Interviewer: The target is a DUF4417 domain-containing protein from Sharpea azabuensis, with this sequence: MFFMPDYSIFGDIQNYENHHRMGRAREVALWLTMENDSIVIPNIAAGSIRDLDYIFDGYEKVKVAGISTKSKLPKREDRELLQATIDEALIRMPALETFVVYDISADNRDADILFSGARENGIKVVIPDNSMKIRNRILKVRRETALVVV

The starting design is a 73-residue minibinder: LPPGSTIEIEETLTYDPERDLYRLVFFMEYRSAKGRTLRATLLMVLPEDELDDAYGEAGAILQYAVEEFEASQ

Predicted structure:
């Protein structure tokens, strides 16, 4: 069963990949790949505080991790869990050098608050543009321009 | 993408019935114009209603990986 990627910027759907998977908790699998410019980038997420006990298992050598703020910012409980997840990654992932943050907000204000501890610990925090973030930035400008003109 | 570079992305989607979650794995192989190769594996575990958003997230992560690889040359 394959999901059709209507909005993928890399565009290609390929047949089943035979790489070995190591299943753990909600989102952990480690692909053992060749060391010739190979990297494994886990996506870090926790559904509850209890998940923090195990979602970092096997990530001792991970240098780059993905994490999303999407859907986590409106509710205090979700934001607090996200903050706790980021903070625990800083402890449990000693080789971590970079977070790549999927944030769809028009600006980076909330993400910069959440990742301030990571930056203070020398972790690079990269918040790439994406189609949703661009759209939200355009909508914000239109609202602000309309208020000023009137 | 830089001129003369190539990218291939393979995707697998499997269902975990014990957790009612999907495992979405992207395997990327990027070849630079200079002939160097980057391989990246991205694992995402999500409920069904988050699958559409997963491609935007994967694109951002994998694009960052390619950009850092190019900058390191």
């Amino acid at each position: 069963m394959f999901f059709m990627p209507d909005y993928s910027i890399f565009g290609d759907i390929q047949n089943y990949e035979n790489h070995h998977r190591m299943g753990r908790a909600r989102e952990v699998a480690l692909w053992l790949t060749m060391e010739n410019d190979s990297i494994v980038i886990p996506n870090i997420a926790a559904g509850s505080i209890r998940d923090l006990d195990y979602i970092f298992d096997g990530y001792e050598k991970v240098k780059v991790a993905g994490i999303s703020t999407k859907s986590k910012l409106p509710k205090r409980e979700d934001r607090e869990l996200l903050q706790a997840t980021i903070d625990e990654a800083l402890i449990r992932m000693p080789a971590l050098e970079t977070f790549v943050v999927y944030d769809i907000s028009a600006d980076n204000r909330d993400a910069d608050i959440l990742f301030s501890g990571a930056r203070e610990n020398g972790i690079k925090v990269v918040i790439p543009d994406n189609s949703m973030k661009i759209r939200n930035r355009i909508l914000k400008v239109r609202r602000e321009t309309a208020l000023v003109v009137v | 993408l830089p001129p003369g570079s190539t990218i291939e992305i393979e995707e697998t989607l499997t269902y975990d019935p014990e957790r009612d979650l999907y495992r979405l794995v992207f395997f990327m192989e990027y070849r630079s114009a200079k002939g160097r190769t980057l391989r990246a594996t991205l694992l995402m575990v999500l409920p069904e209603d988050e699958l559409d958003d997963a491609y935007g997230e994967a694109g951002a992560i994998l694009q960052y990986a390619v950009e850092e690889f190019e900058a390191s040359q």

How does it sit on the target?

Designer: It has no clear placement, so there is no interface to describe. All the structures and binding effects here are computed rather than measured, and they may be mistaken. Each round compares a variant with the parent, the best design so far.

Interviewer: We begin with I7A, in the binder's first strand, where Ile7 has no known contacts. Is it likely to make the binder stickier?

Designer: No, likely less sticky, so the parent stays. The variant has no reliable placement either, which leaves no contacts to explain the result.

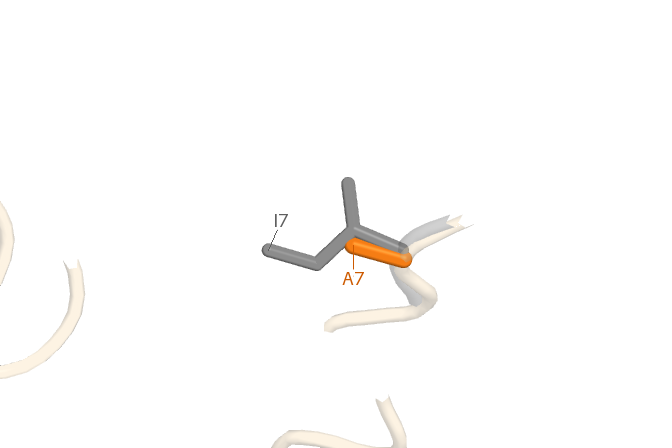
I7A, with the old binder laid onto the new pose, the old side chain gray and the new one orange; target residues, blue in these close-ups, are too distant to appear. Here and below, any dashes link polar atoms that lie close in one sampled model; only those that persist from model to model count as bonds in the text.

Interviewer: T41I changes a threonine in the third strand of the still unplaced binder. Does it tend to improve or spoil binding?

Designer: It improves predicted binding greatly and becomes the parent. The binder now docks, with its Ile41 against the target's Phe2, Ser38 and Val40, and its backbone hydrogen-bonded to the target's Ile39 and Ile41. Both threonine and isoleucine suit strands, but replacing a hydroxyl with hydrocarbon probably fits this greasy patch better and helps the strands pair.

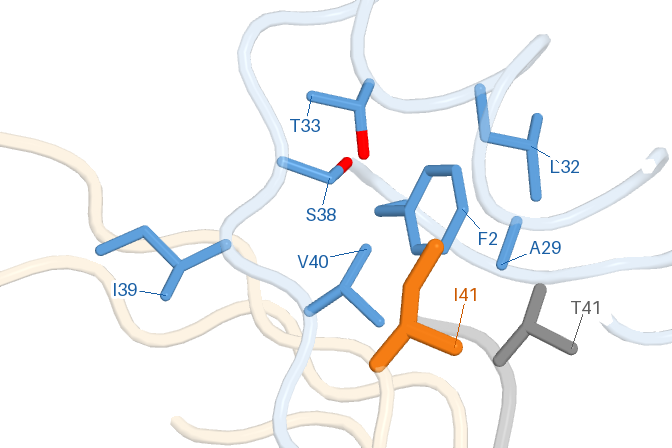
T41I among target residues including Phe2, Leu32, Ser38, Ile39 and Val40.

Interviewer: Glu57, in the binder's helix, hydrogen-bonds to the target's Asn43 and rests on its Ser68 and Tyr102. Is binding enhanced by E57I?

Designer: No, it is predicted to be essentially unaltered, and we keep glutamate. Isoleucine touches the same residues without the hydrogen bond. As the binder shifts, its Phe27 reaches the target's Trp31 and its Tyr64 reaches the target's Val64, which may offset the loss.

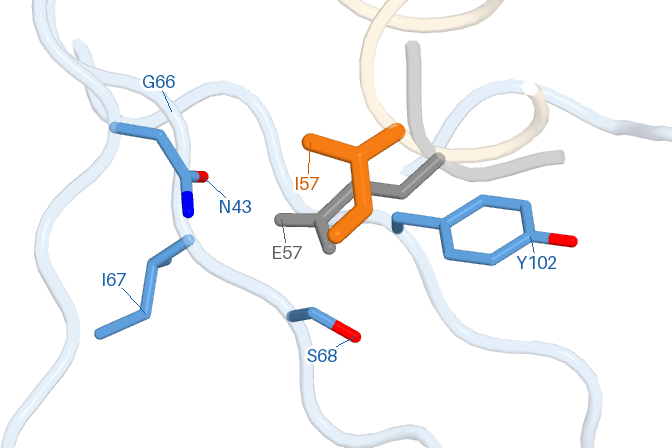
E57I beside the target's Asn43, Ser68 and Tyr102.

Interviewer: Is binding worse or better with E57R, replacing that same glutamate?

Designer: Far worse in the prediction, with no dependable pose left. A long, positive side chain may be hard to accommodate where the acid sat.

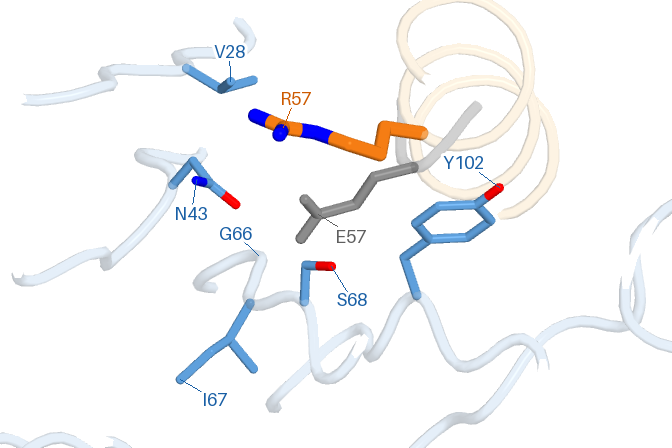
E57R with the target's Asn43, Ile67, Ser68 and Tyr102.

Interviewer: The binder's Glu18 lies in a loop and has no lasting target contact. Is E18H likely to make it stickier?

Designer: No, likely much less sticky, and the docking becomes uncertain. The contacts don't explain this, though the lost charge or an altered loop might.

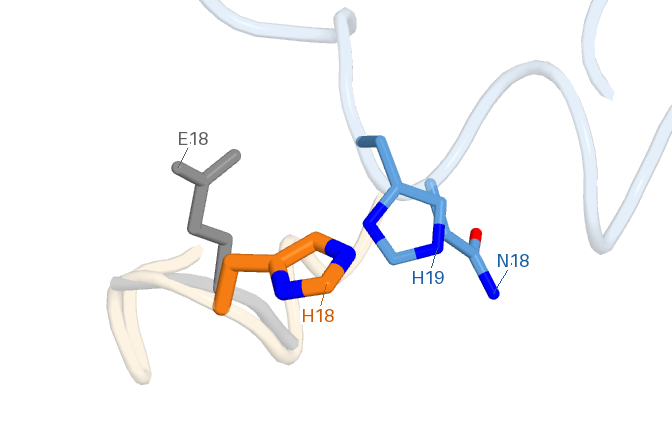
E18H, laid onto the parent's pose, near the target's Asn18 and His19.

Interviewer: Tyr15, in the binder's first strand, also lacks a steady contact. Does Y15D tend to improve or spoil binding?

Designer: It seems to do neither in the model, so it isn't kept. Asp15 only grazes the target's Glu17. The pose moves and the binder's Arg19 forms a salt bridge with the target's Asp51, to no evident benefit.

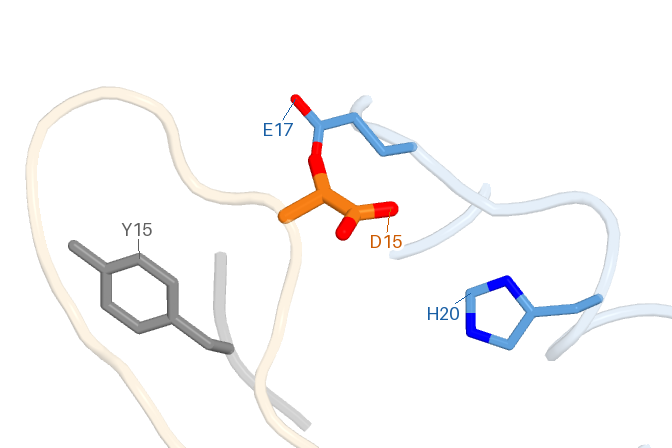
Y15D, with the old binder laid onto the new pose, near the target's Glu17 and His20.

Interviewer: In the binder's third strand, Met44 lies against the target's Asn43 and Leu46 brushes it. Is binding enhanced by M44L/L46N?

Designer: No, it is predicted to be diminished. Leu44 keeps its contact, while Asn46 has no steady one. The binder resettles, with its Val45 backbone hydrogen-bonding to the target's Asn43, its Glu57 to the backbone of the target's Ile67, and its Tyr64 touching the target's Val64. Those gains don't rescue it, and neither swap can be blamed alone.

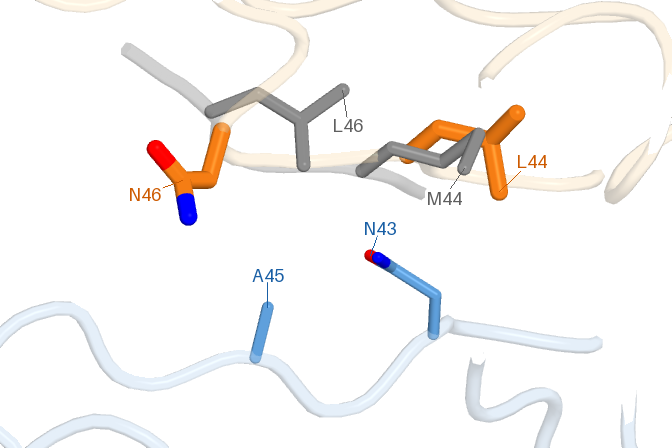
M44L/L46N beside the target's Asn43 and Ala45.

Interviewer: Arg23, in the binder's second strand, just reaches the target's Phe10. Is binding worse or better with R23H?

Designer: Better, by prediction, and it becomes the parent. His23 holds no steady contact, but the binder shifts and its Ala40 settles on the target's Ile39. The benefit may be indirect, with a shorter, mostly neutral side chain letting the pairing strand seat better.

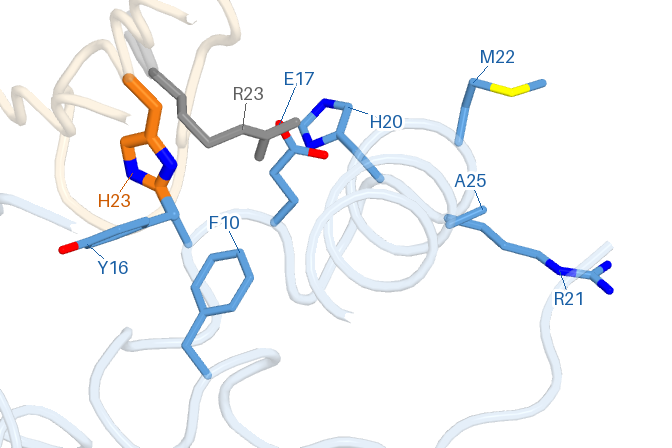
R23H near target residues including Phe10, Glu17, His20 and Arg21.

Interviewer: In this parent, Glu57 leans on the target's Ser68 and Tyr102. Is E57K likely to make the binder stickier?

Designer: No, likely far less sticky. Lysine touches the same residues from a shifted pose. Together with the arginine result, that suggests positive charge is unwelcome here.

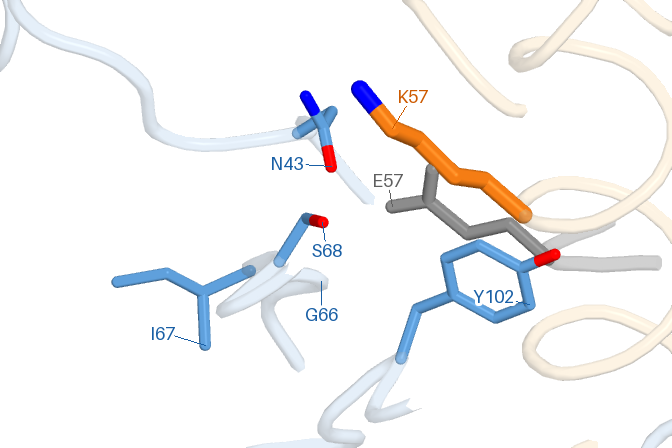
E57K beside the target's Asn43, Ser68 and Tyr102.

Interviewer: M44D changes only the binder methionine lying on the target's Asn43. Does it tend to improve or spoil binding?

Designer: It tends to spoil predicted binding. Aspartate keeps the contact and adds a hydrogen bond to Asn43, but the pose moves and the binder's Ile61 leaves the target's Gly66. Aspartate is a poor strand former and costly to bury, which may outweigh the new bond.

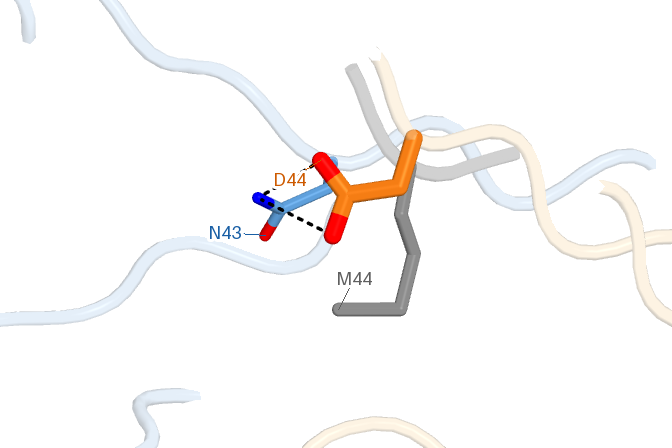
M44D next to the target's Asn43.

Interviewer: Tyr64, on the binder's helix, covers the target's Thr98, Val100 and Val126. Is binding enhanced by Y64L?

Designer: No, it is predicted to be sharply diminished, and the binder loses its defined placement. Leucine is hydrophobic too, but probably lacks the reach and broad face needed to span those strand residues.

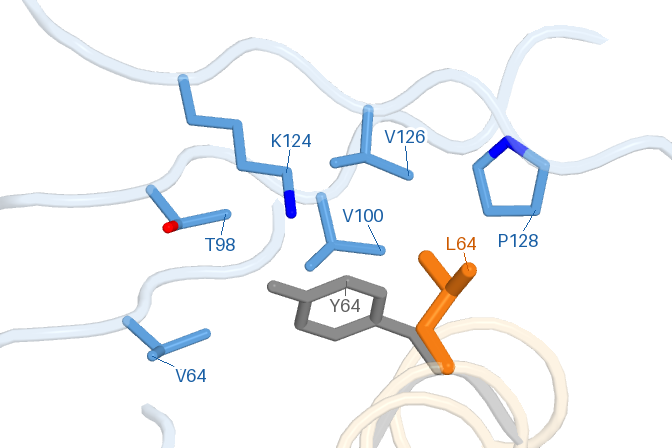
Y64L, laid onto the parent's pose, with target residues including Thr98, Val100 and Val126.

Interviewer: Back in the binder's loop, Glu18 still has no regular partner. Is binding worse or better with E18D?

Designer: Neither; the prediction is about unchanged, and glutamate stays. The pose shifts, but aspartate finds no partner either. Since histidine fared so poorly, negative charge may matter more here than length.

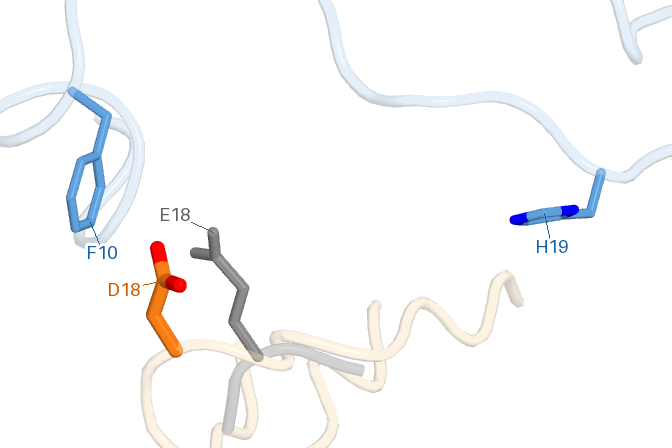
E18D near the target's Phe10 and His19.

Interviewer: Asp16, in the binder's first strand, makes no consistent target contact. Is D16S likely to make it stickier?

Designer: No, likely unchanged, so the parent stands. Serine makes none either. In the shifted pose, the binder's Leu38 and Ala40 leave the target's Ile39, and its Tyr64 leaves the target's Thr98. Those particular contacts may be dispensable.

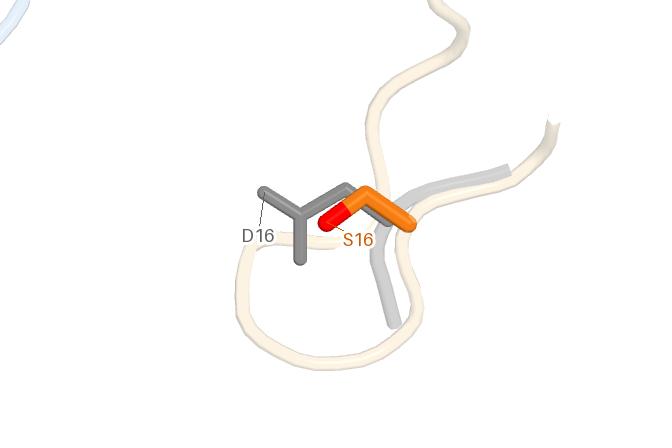
D16S, with the old binder laid onto the new pose and no target residue near enough to draw.

Interviewer: E57M again replaces the glutamate resting on the target's Ser68 and Tyr102. Does it tend to improve or spoil binding?

Designer: It tends to spoil it in the model. The binder shifts, and methionine touches both residues plus the target's Asn43. Isoleucine was tolerated in an earlier parent, so lost charge alone is an incomplete explanation. A long, flexible side chain without the acid may fit poorly.

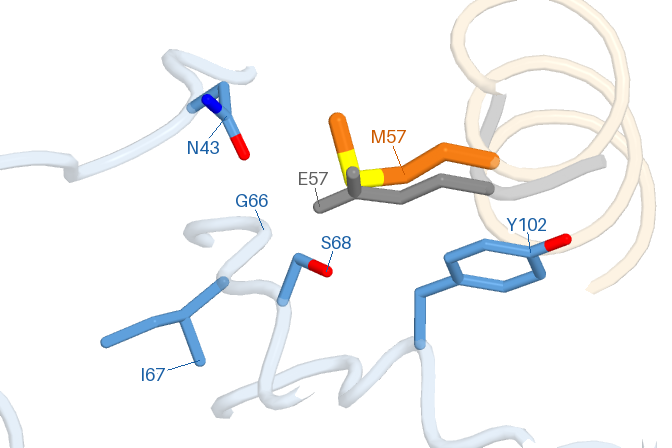
E57M beside the target's Asn43, Ser68 and Tyr102.

Interviewer: On the binder's helix, Gly56 skims the target's Tyr102, and Glu68 forms a salt bridge with the target's Lys124. Is binding enhanced by G56N/E68D?

Designer: Yes, it is predicted to be enhanced, and both swaps carry forward. The pose adjusts, Asn56 still only skims Tyr102, and Asp68 trades the salt bridge for a faint touch on Lys124. The contacts don't account for the gain. Replacing glycine might steady the helix, but neither swap is tested separately.

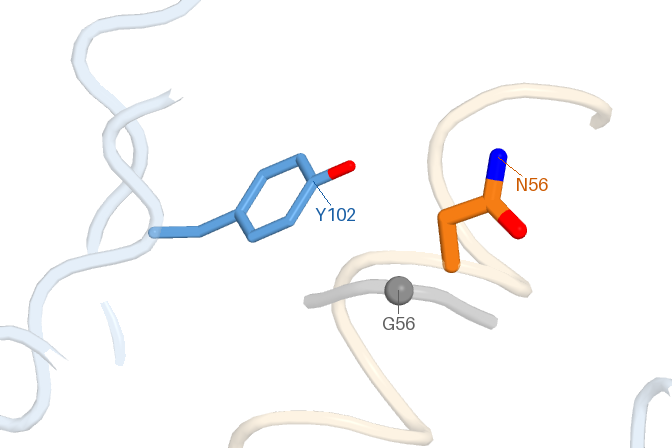
The G56N swap beside the target's Tyr102.

Interviewer: Glu57 now hydrogen-bonds to the target's Asn43 again, while touching its Ser68 and Tyr102. Is binding worse or better with E57K in this parent?

Designer: Worse, as computed. The pose shifts, and lysine keeps the packing but loses the hydrogen bond. It also fared poorly when the parent lacked that bond, so charge remains a plausible cause.

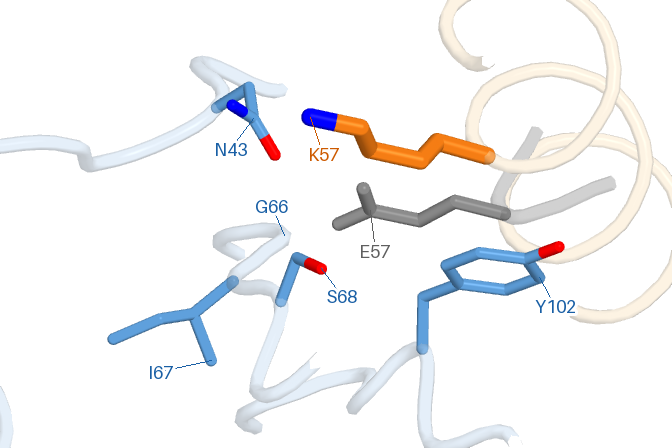
E57K in the newer parent, with the target's Asn43, Ser68 and Tyr102.

Interviewer: Ala60, in the binder's helix, sits against the target's Tyr102. Is A60V likely to make the binder stickier?

Designer: Yes, likely stickier, and it becomes the parent. With a shift in pose, valine keeps Tyr102 and also reaches the target's Pro128. Its extra methyl groups probably fill space between those rings, repaying valine's weaker preference for helices.

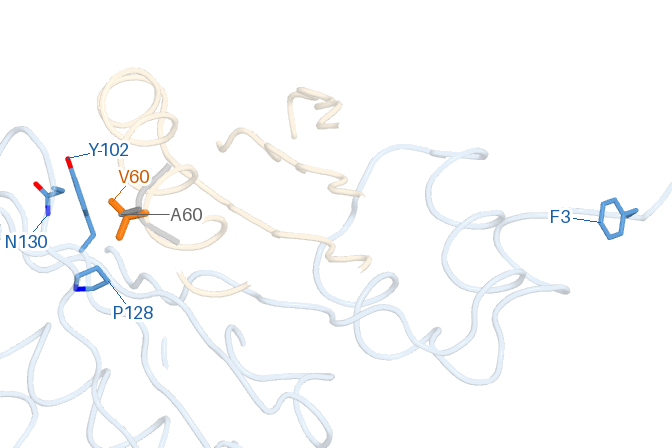
A60V with the target's Phe3, Tyr102, Pro128 and Asn130.

Interviewer: The binder's loop residue Arg19 rests on the target's Tyr54, while Phe27, in its second strand, has no stable contact. Does R19M/F27W tend to improve or spoil binding?

Designer: It spoils predicted binding badly, leaving no trustworthy pose. Losing arginine against the tyrosine ring could be responsible, as could crowding by tryptophan, but the pair can't be separated.

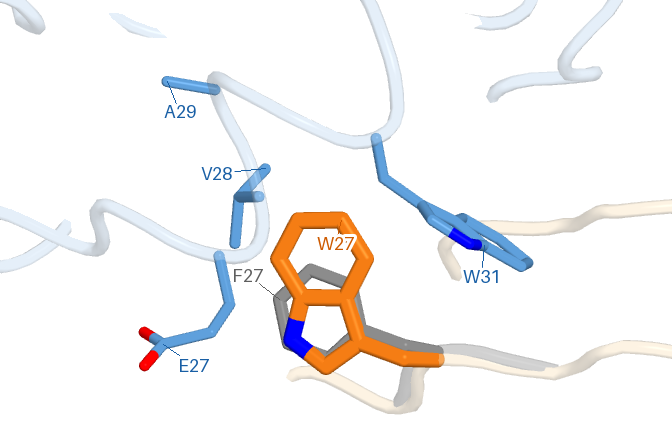
The F27W swap, laid onto the parent's pose, near the target's Glu27, Val28, Ala29 and Trp31.

Interviewer: Which design comes out best overall?

Designer: The one carrying R23H/T41I/G56N/A60V/E68D. It has a confidently modelled interface and is predicted to bind far better than the start.

Its sequence is: LPPGSTIEIEETLTYDPERDLYHLVFFMEYRSAKGRTLRAILLMVLPEDELDDAYNEAGVILQYAVEDFEASQ

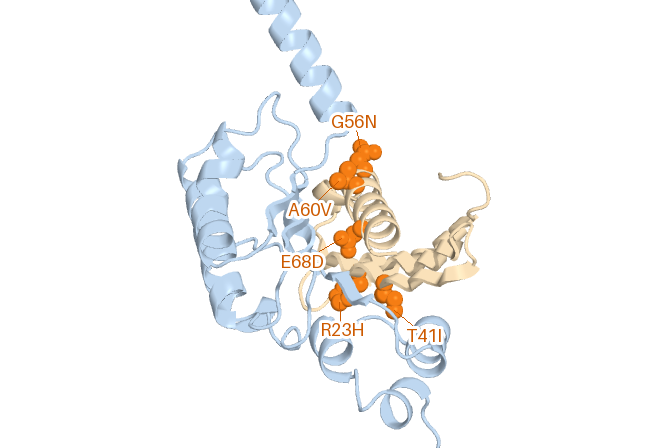
The final complex, with the target pale blue, the binder pale orange and the side chains that differ from the start as orange spheres.

Interviewer: So what does this target want from a binder?

Designer: The predictions favor a paired strand supported by a helix. The binder's Arg39, Ile41 and Leu43 make backbone hydrogen bonds along the target's Ile39, Ile41 and Asn43. Binder position 41 does best with a hydrophobic, strand-friendly side chain, which in the final pose meets the target's Leu32. The binder's Leu38, Leu42 and Leu43 add nonpolar packing, and methionine is preferred to aspartate at 44.

On the helix, they favor valine at 60 against the target's Tyr102 and Pro128, and a large aromatic at 64 across its Thr98, Val100 and Val126. Nothing tried beats glutamate at 57, beside the target's Asn43. The binder's Ile61 lies on the target's Ile41, Gly66 and Val100, and its Asp53 forms a salt bridge with the target's Lys70, though neither is varied.

The predictions argue against positive charge or methionine at binder position 57, shrinking Tyr64 to leucine, histidine in place of the acid at 18, and the combinations M44L/L46N and R19M/F27W. They also caution against chasing an extra hydrogen bond or salt bridge at the expense of how the strand and helix sit.